# Editing a minibinder against a GGDEF domain protein

The target is a diguanylate cyclase (GGDEF) domain-containing protein from Paraburkholderia.

Target sequence: MLLEERVTQATHLAAHDELTGLPNRRLYAERFDQAVARASRDGSGFGFLVIDLNRFKLVNDTLGHQAGDNVLKAVSERFRSVLRGIDTLARTGGDEFTVILDGVSNLPDAEAVGDALRKSLDAPIMLADGPYHASASIGASVYPDDGLTQIQLHAVADERMYTGKEQYRIVSARYGQAIDHSSRA

Starting binder, the first reference: MTIFEFLLEKRGLYTEKQQKELYEMVQDEEYKKEFLEYVKKVEKEEGDITDTDILNLAFFFLKLRNQ

The two are predicted to dock like this:
């Protein structure tokens, strides 16, 4: 018991992203294996999400890395507020997050969670310099229908990442017209 | 609607200081031209621009001018 607690504490300290406190890539891989073992044992499934923050490099390049770090922390807090305690949210890259949705066995349900995660970013993140409107591209896959391994599920989720439609059409068209009008006015 | 009409419609999303800066920009043709050139540069380098991107680019642009 006491030795197992100390090993668990050391693993926890080595297994989390320092900035966000989320599981890192190592702990995530362990949680993925556990999800497969549970789903296999129960004859059930789980959902898998890949999340990329749109234009995160531009935030860092324009506002500096401190602002980028604050965006990551705020996004992490919002995603945690959407997800259940049995779900795993991890930071698996600089601007990449992954999610294991325990007990979510079909694609529409996984996509609904993805939509809720996207919607959690609707309110601006208040940075020291002003409001920032984060947005994310999210793709979903489900074990076992879309694959049996982390690599397979990740690849399918990546392929689906554009399943959410972006809001750029009307303003972009008018931006082109408005630029012409504005330069002449 | 134009980009500037859009930004004014959404002005409540900005700080009071930034709202004043937006009003100044809308009334100055050279200032507006500078912002539009910034937006075009980002679109060329980063791809298609969304409505949300316009909100952020205005914020970034105002920040860059105050440095």
């Amino acid at each position: 018991m006491l030795l197992e607690e100390r090993v668990t504490q050391a693993t926890h300290l080595a297994a989390h992203d320092e900035l966000t406190g989320l599981p890192n890539r190592r702990l995530y891989a362990e949680r993925f294996d556990q999800a497969v073992a549970r789903a296999s044992r129960d004859g059930s499934g789980f959902g898998f999400l890949v999340i990329d923050l749109n234009r995160f490099k531009l935030v860092n390049d324009t506002l500096g890395h401190q602002a980028g770090d604050n965006v990551l922390k705020a996004v992490s807090e919002r995603f945690r507020s959407v997800l259940r305690g049995i779900d795993t949210l991890a930071r698996t890259g600089g601007d990449e997050f992954t999610v294991i949705l325990d007990g979510v066995s079909n694609l529409p349900d996984a996509e609904a969670v993805g939509d809720a995660l996207r919607k959690s970013l609707d309110a601006p993140i208040m940075l020291a310099d002003g409001p920032y409107h984060a947005s994310a591209s999210i793709g979903a896959s489900v074990y076992p229908d879309d694959g049996l391994t982390q690599i397979q599920l990740h690849a399918v989720a990546d392929e689906r990442m554009y399943t959410g439609k972006e809001q750029y059409r009307i303003v972009s068209a008018r931006y082109g017209q408005a630029i012409d009008h504005s330069s002449r006015a | 609607m134009t980009i500037f009409e859009f930004l004014l419609e959404k002005r409540g999303l900005y700080t009071e200081k930034q709202q004043k800066e937006l009003y100044e920009m809308v009334q100055d043709e050279e200032y507006k031209k500078e912002f539009l050139e910034y937006v075009k540069k980002v679109e060329k380098e980063e791809g298609d621009i969304t409505d949300t991107d316009i909100l952020n680019l205005a914020f970034f642009f105002l920040k860059l001018r105050n440095q």

All structures and outcomes here are computed, with each edit's effect inferred from a predicted interface rather than measured.

## F59M

Binder F59, on helix 4, lies against target L63, D129, G130 and P131. Claim: the F59M variant is a better binder than the reference. Agree or disagree?

Prediction: Agree, it is expected to bind better, and it becomes the reference. M59 keeps target D129, G130 and P131 and trades L63 for Y132, while binder L13 slips away from target H133. A flexible methionine may follow this target loop more easily than a rigid ring.

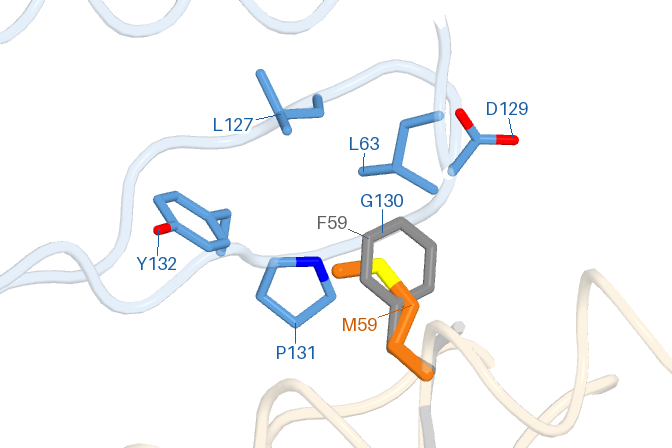
F59M, with the old side chain gray, the new one orange, and target residues including L63, P131 and Y132 blue. These views use one predicted model apiece and draw its polar contacts as dashes; only those that persist from model to model count as bonds in the text.

## L55Y

Binder L55, also on helix 4, rests on target H133. Is it true that L55Y would leave binding unaffected?

Prediction: No, modelled binding drops, so leucine stays. Y55 still meets target H133, and binder V42 picks up target L58. The larger ring finds no new partner, but the contacts do not explain the loss.

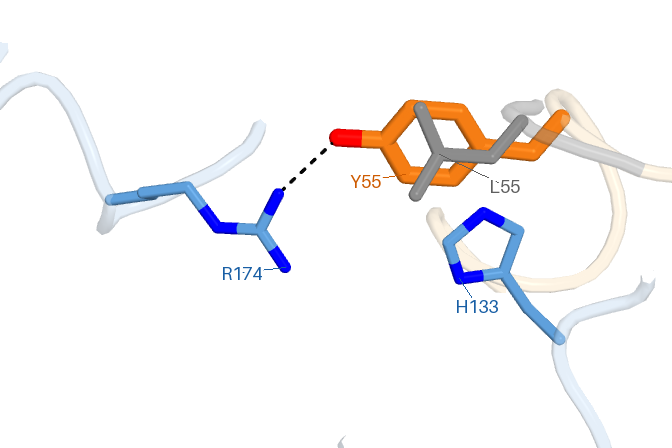
L55Y beside target H133 and R174.

## Q18Y

From helix 2, binder Q18 hydrogen-bonds to the backbone of target D129. With Q18Y, is binding tightened or loosened?

Prediction: Loosened, by the look of the model, and the edit is dropped. Y18 leans on target D129 without the hydrogen bond. Glutamine's amide probably places a donor where tyrosine cannot.

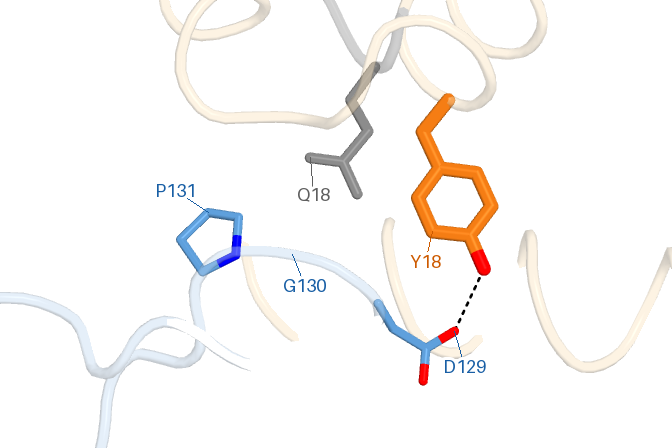
Q18Y beside target D129, G130 and P131.

## T52R and L64E

On binder helix 4, T52 touches target H133 and L64 touches target T62. How is the thermodynamic favourability of binding affected by T52R with L64E?

Prediction: It is computed to go down, and neither edit is kept. R52 retains target H133, adding a salt bridge to target D122 and a hydrogen bond to the A134 backbone. E64 still touches target T62. New polar bonds may not repay the cost of stripping water from charged groups, though either edit could be responsible.

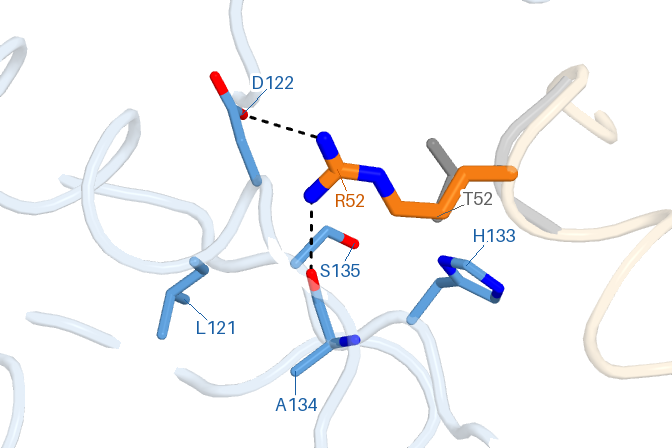
T52R among target D122, H133 and A134.

## Y38I

Binder Y38, on helix 3, only grazes target T62. Could Y38I give the binder a tighter hold?

Prediction: No, a far looser hold is predicted, so tyrosine stays. I38 has no lasting target contact. Elsewhere, binder L36 reaches target Y175, and binder E46 swaps its backbone hydrogen bond to target R55 for a salt bridge. So large an effect from so marginal a contact suggests that the tyrosine supports the binder's own structure.

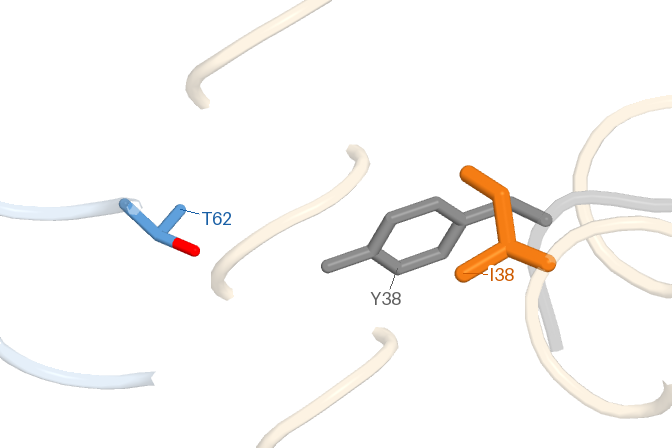
Y38I near target T62.

## I3D and I54F

Binder I3, on helix 1, contacts target I170 and R174, and binder I54, on helix 4, also meets I170. Claim: the variant with I3D and I54F binds better than the reference. Agree or disagree?

Prediction: Disagree; predicted binding is about equal, and the reference stands. The binder shifts, leaving both new residues just brushing target V171. Binder D51 gains a salt bridge to target R169 and binder M59 reaches target L63, which may offset the lost packing.

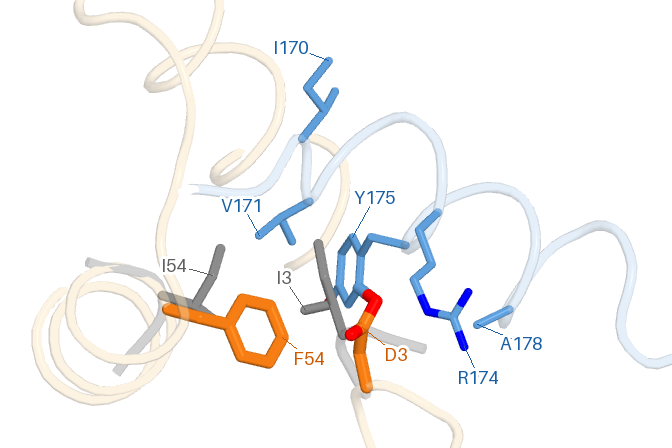
I3D and I54F near target I170, V171 and R174.

## Y38L

Binder Y38 has only its faint contact with target T62. Is it true that Y38L would leave binding unaffected?

Prediction: No, binding is expected to drop steeply, and the edit is discarded. L38 makes no consistent target contact, although binder V42, E46 and G47 gain interactions with target R55. Leucine, unlike isoleucine, has no branch next to the backbone, yet both fare badly, which points to the missing ring or hydroxyl as the likely cause.

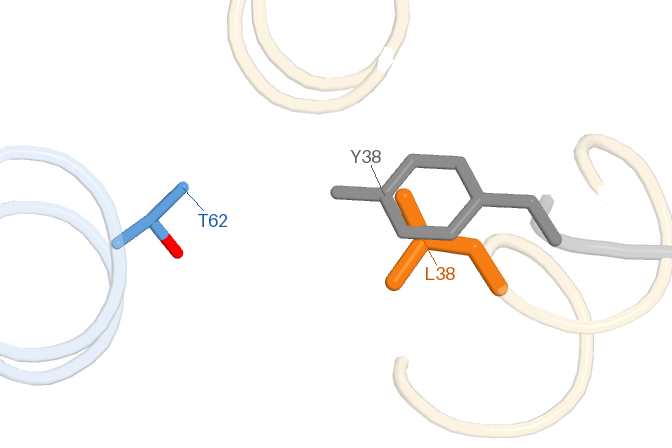
Y38L near target T62.

## E46K

At the end of helix 3, binder E46 hydrogen-bonds through its backbone to target R55. With E46K, is binding tightened or loosened?

Prediction: Greatly loosened in the model, so glutamate stays. K46 keeps the backbone bond, but the binder settles in a different position. Reversing the charge beside the target's arginine plausibly turns attraction into repulsion.

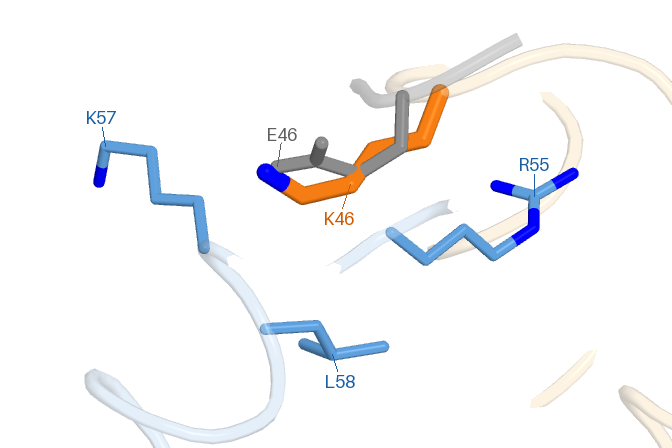
E46K beside target R55, K57 and L58.

## E37D and D51E

Binder E37, on helix 3, has no regular target partner. Binder D51, on helix 4, lies against target Y168 and I170 and shares a backbone-to-backbone hydrogen bond with Y168. How do E37D and D51E together affect the thermodynamic favourability of binding?

Prediction: It is essentially unaffected in the computation, and neither edit is adopted here. The binder moves, and E51 now touches target V171 and forms a salt bridge with target R174. The new contacts may simply balance those given up.

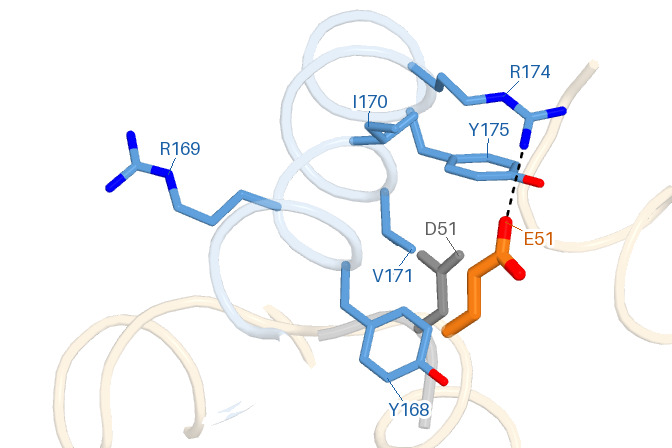
D51E among target Y168, I170, V171 and R174.

## I3V and L13H

Binder I3 sits against target I170 and R174, while L13, in a binder loop, skims target P131 and H133. Could I3V with L13H give a tighter hold?

Prediction: No, the modelled hold is looser, and the reference is unchanged. V3 moves to target Y175. H13 settles against target P131 and H133 and hydrogen-bonds to the latter. That gain might be outweighed by lost isoleucine packing or by the cost of burying a polar ring; the pair cannot separate these.

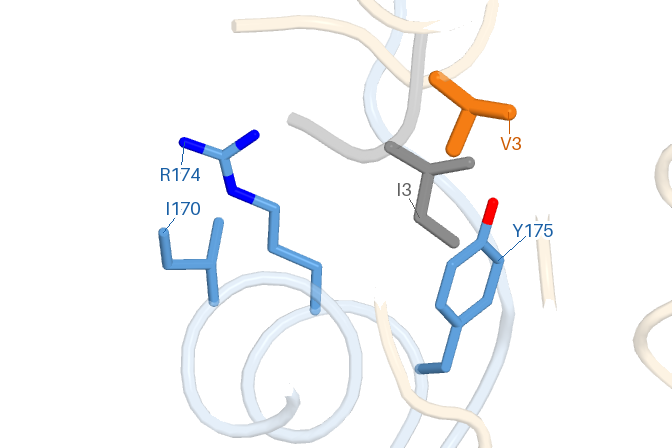
I3V near target I170, R174 and Y175.

## L57F and F60E

On binder helix 4, L57 lightly contacts target L58, and F60 nestles among target L58, V59, T62, L63 and Y132. Claim: L57F with F60E makes a better binder than the reference. Agree or disagree?

Prediction: Disagree; it is predicted to bind far worse, and both edits are dropped. The binder cannot be placed reliably, so there are no new contacts to read. Putting a charge into a largely hydrophobic patch is the likely problem, though L57F may contribute.

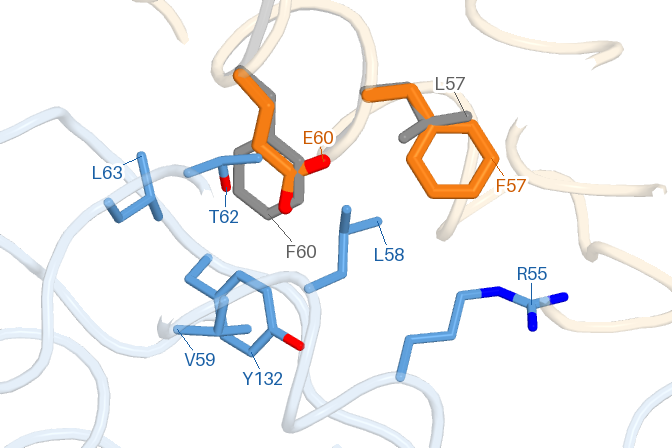
F60E and L57F with target L58, V59, T62, L63 and Y132.

## I49N

Binder I49, in the loop before helix 4, makes only glancing contact with target R55, Y168 and R169. Is it true that I49N would leave binding unaffected?

Prediction: No, computed binding rises, and this variant becomes the reference. N49 hydrogen-bonds to target R55. The backbone of binder G47 now bonds to it too, while binder E46 exchanges its backbone bond for packing. An amide oxygen probably suits the arginine's many hydrogen-bond donors better than a hydrocarbon does.

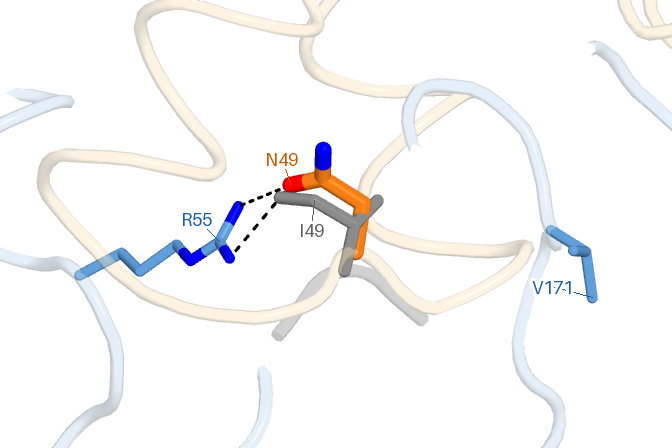
I49N near target R55 and V171.

## D53W

Binder D53, on helix 4, lies against target R55 and forms a salt bridge with it. With D53W, is binding tightened or loosened?

Prediction: Severely loosened, by the look of the model, so aspartate stays. No trustworthy arrangement of the complex emerges. Tryptophan removes the negative charge and adds considerable bulk, and either could upset the network around target R55.

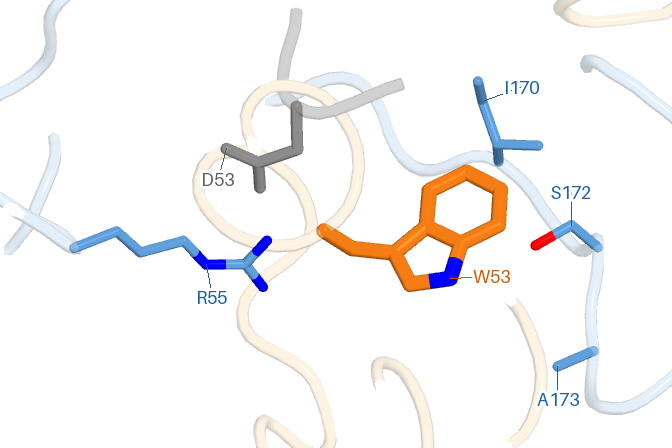
D53W, laid onto the reference pose, near target R55, I170, S172 and A173.

## D53L

Leucine is much closer in size to binder D53, the salt-bridge partner of target R55. How is the thermodynamic favourability of binding affected by D53L?

Prediction: It is expected to fall sharply, and the edit is set aside. Again the binder has no dependable placement. Since a modest side chain fares as poorly as a large one, losing the charged, polar group seems a better explanation than bulk.

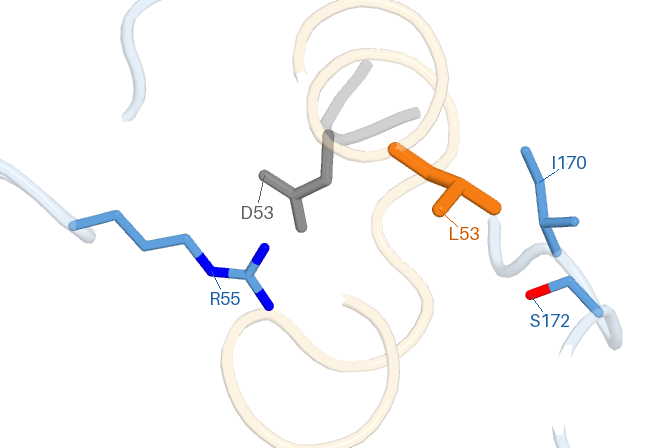
D53L, laid onto the reference pose, near target R55, I170 and S172.

## L64H

Near the end of helix 4, binder L64 rests on target T62. Could L64H give the binder a tighter hold?

Prediction: No, a looser hold is computed, and leucine remains. H64 still meets target T62. Binder D48 and I54 gain target R169 and V171, respectively, but binder D51 loses target I170 and binder F60 loses target V59. Leucine may support the neighbouring hydrophobic patch better than a polar residue, which would also fit the variant containing L64E.

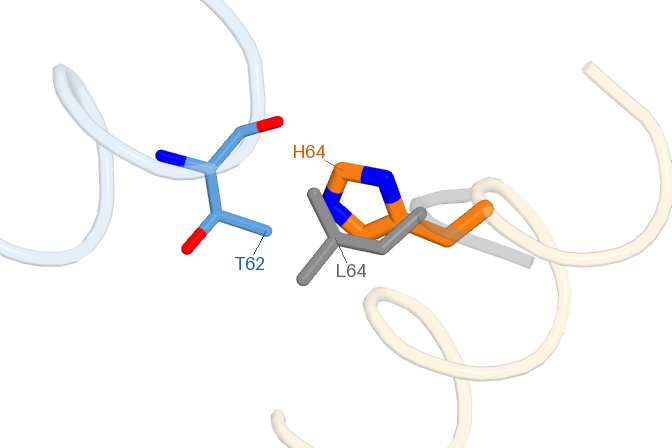
L64H beside target T62.

## Y14F and D51E

Y14, in a binder loop, just reaches target P131, and in the present reference binder D51 lies against target I170. Claim: Y14F with D51E gives a better binder. Agree or disagree?

Prediction: Agree, it is predicted to bind better, and both edits enter the reference. F14 has no persistent target contact. E51 forms a salt bridge with target R169 and touches target V171, while binder D48 takes up target I170. Glutamate's longer reach may help, but D51E brings no gain alongside E37D in the earlier reference, so neither edit can claim the credit alone.

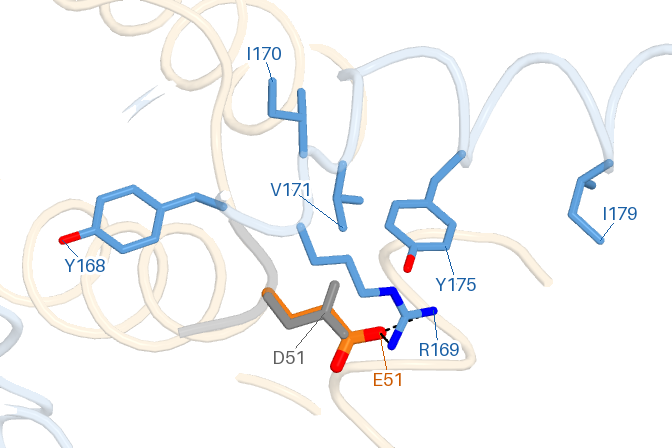
D51E among target R169, I170 and V171.

## F14Y and D53Q

Binder F14 has no stable target partner, while binder D53 holds its salt bridge with target R55. Is it true that F14Y with D53Q would leave binding unaffected?

Prediction: No, modelled binding drops, and neither edit is kept. Y14 rests on target P131, and binder I3 loses target Y175. Q53 still touches target R55, with a hydrogen bond replacing the salt bridge. A neutral amide may be a partial substitute for aspartate, given the steeper losses with leucine and tryptophan, although F14Y could share the blame.

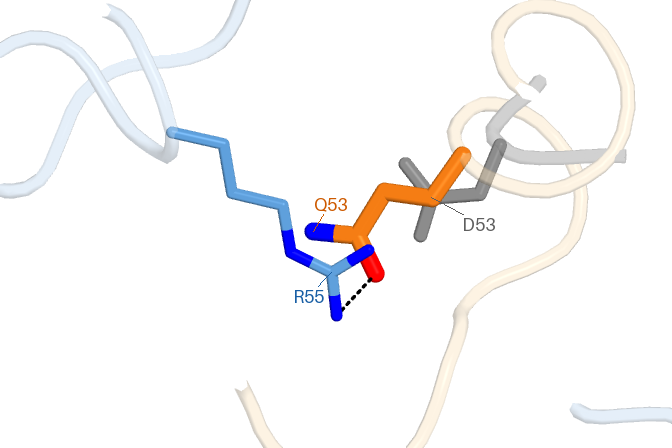
D53Q beside target R55.

## D48S and F60V

Binder loop residue D48 touches target I170 and bonds through its backbone to target R55. Binder F60 spans target L58, V59, T62, L63 and Y132. With D48S and F60V, is binding tightened or loosened?

Prediction: Much loosened in the model, and the reference stands. S48 keeps the backbone bond but loses target I170, and V60 reaches only target T62 and L63. Binder I3, M59 and K63 also lose packing. Valine is probably too small for the patch, though the charge removed by D48S may matter too.

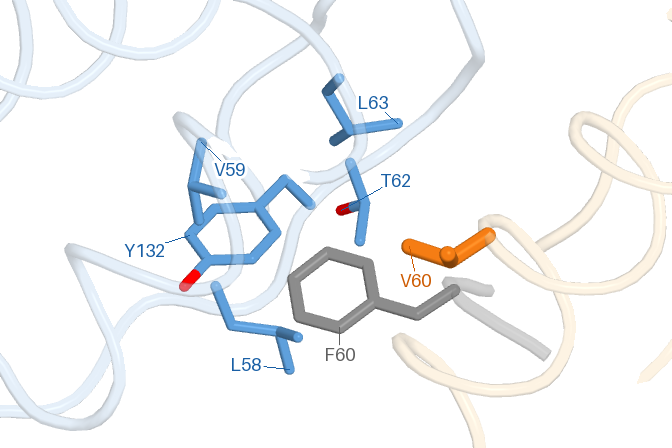
F60V among target L58, V59, T62, L63 and Y132.

## The design with Y14F, I49N, D51E and F59M

The best design overall carries these four edits. It is predicted to bind far better than the starting binder, with a confidently modelled interface.

Final sequence: MTIFEFLLEKRGLFTEKQQKELYEMVQDEEYKKEFLEYVKKVEKEEGDNTETDILNLAMFFLKLRNQ

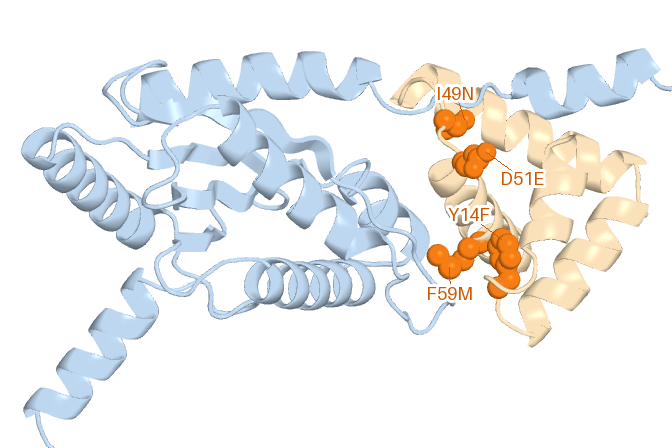
The whole final complex, with the target pale blue, the binder pale orange and the side chains that differ from the start as orange spheres.

## What this target wants from a binder

Around target R55, the predictions favour acidic side chains and hydrogen-bond acceptors: aspartate at binder position 53, asparagine at 49 and glutamate at 46, supported by the loop backbone at 47 and 48. Glutamate at binder position 51 can pair with target R169, although its benefit appears only alongside Y14F in a design already carrying N49.

On the patch formed by target L58, V59, T62, L63 and Y132, they favour a large hydrophobic side chain such as binder F60, though both variants there carry a second edit. Leucine suits nearby binder position 64. Along the target loop from D129 to H133, they favour methionine at binder position 59, leucine at 55 and glutamine at 18. Binder N56 and K63 also bond to this loop, but remain untested.

The predictions argue against a positive charge at binder position 46, hydrophobic residues at 53, small or charged residues at 60, and aliphatic replacements for Y38, despite its slight contact with the target. An added hydrogen bond or salt bridge does not by itself promise better predicted binding.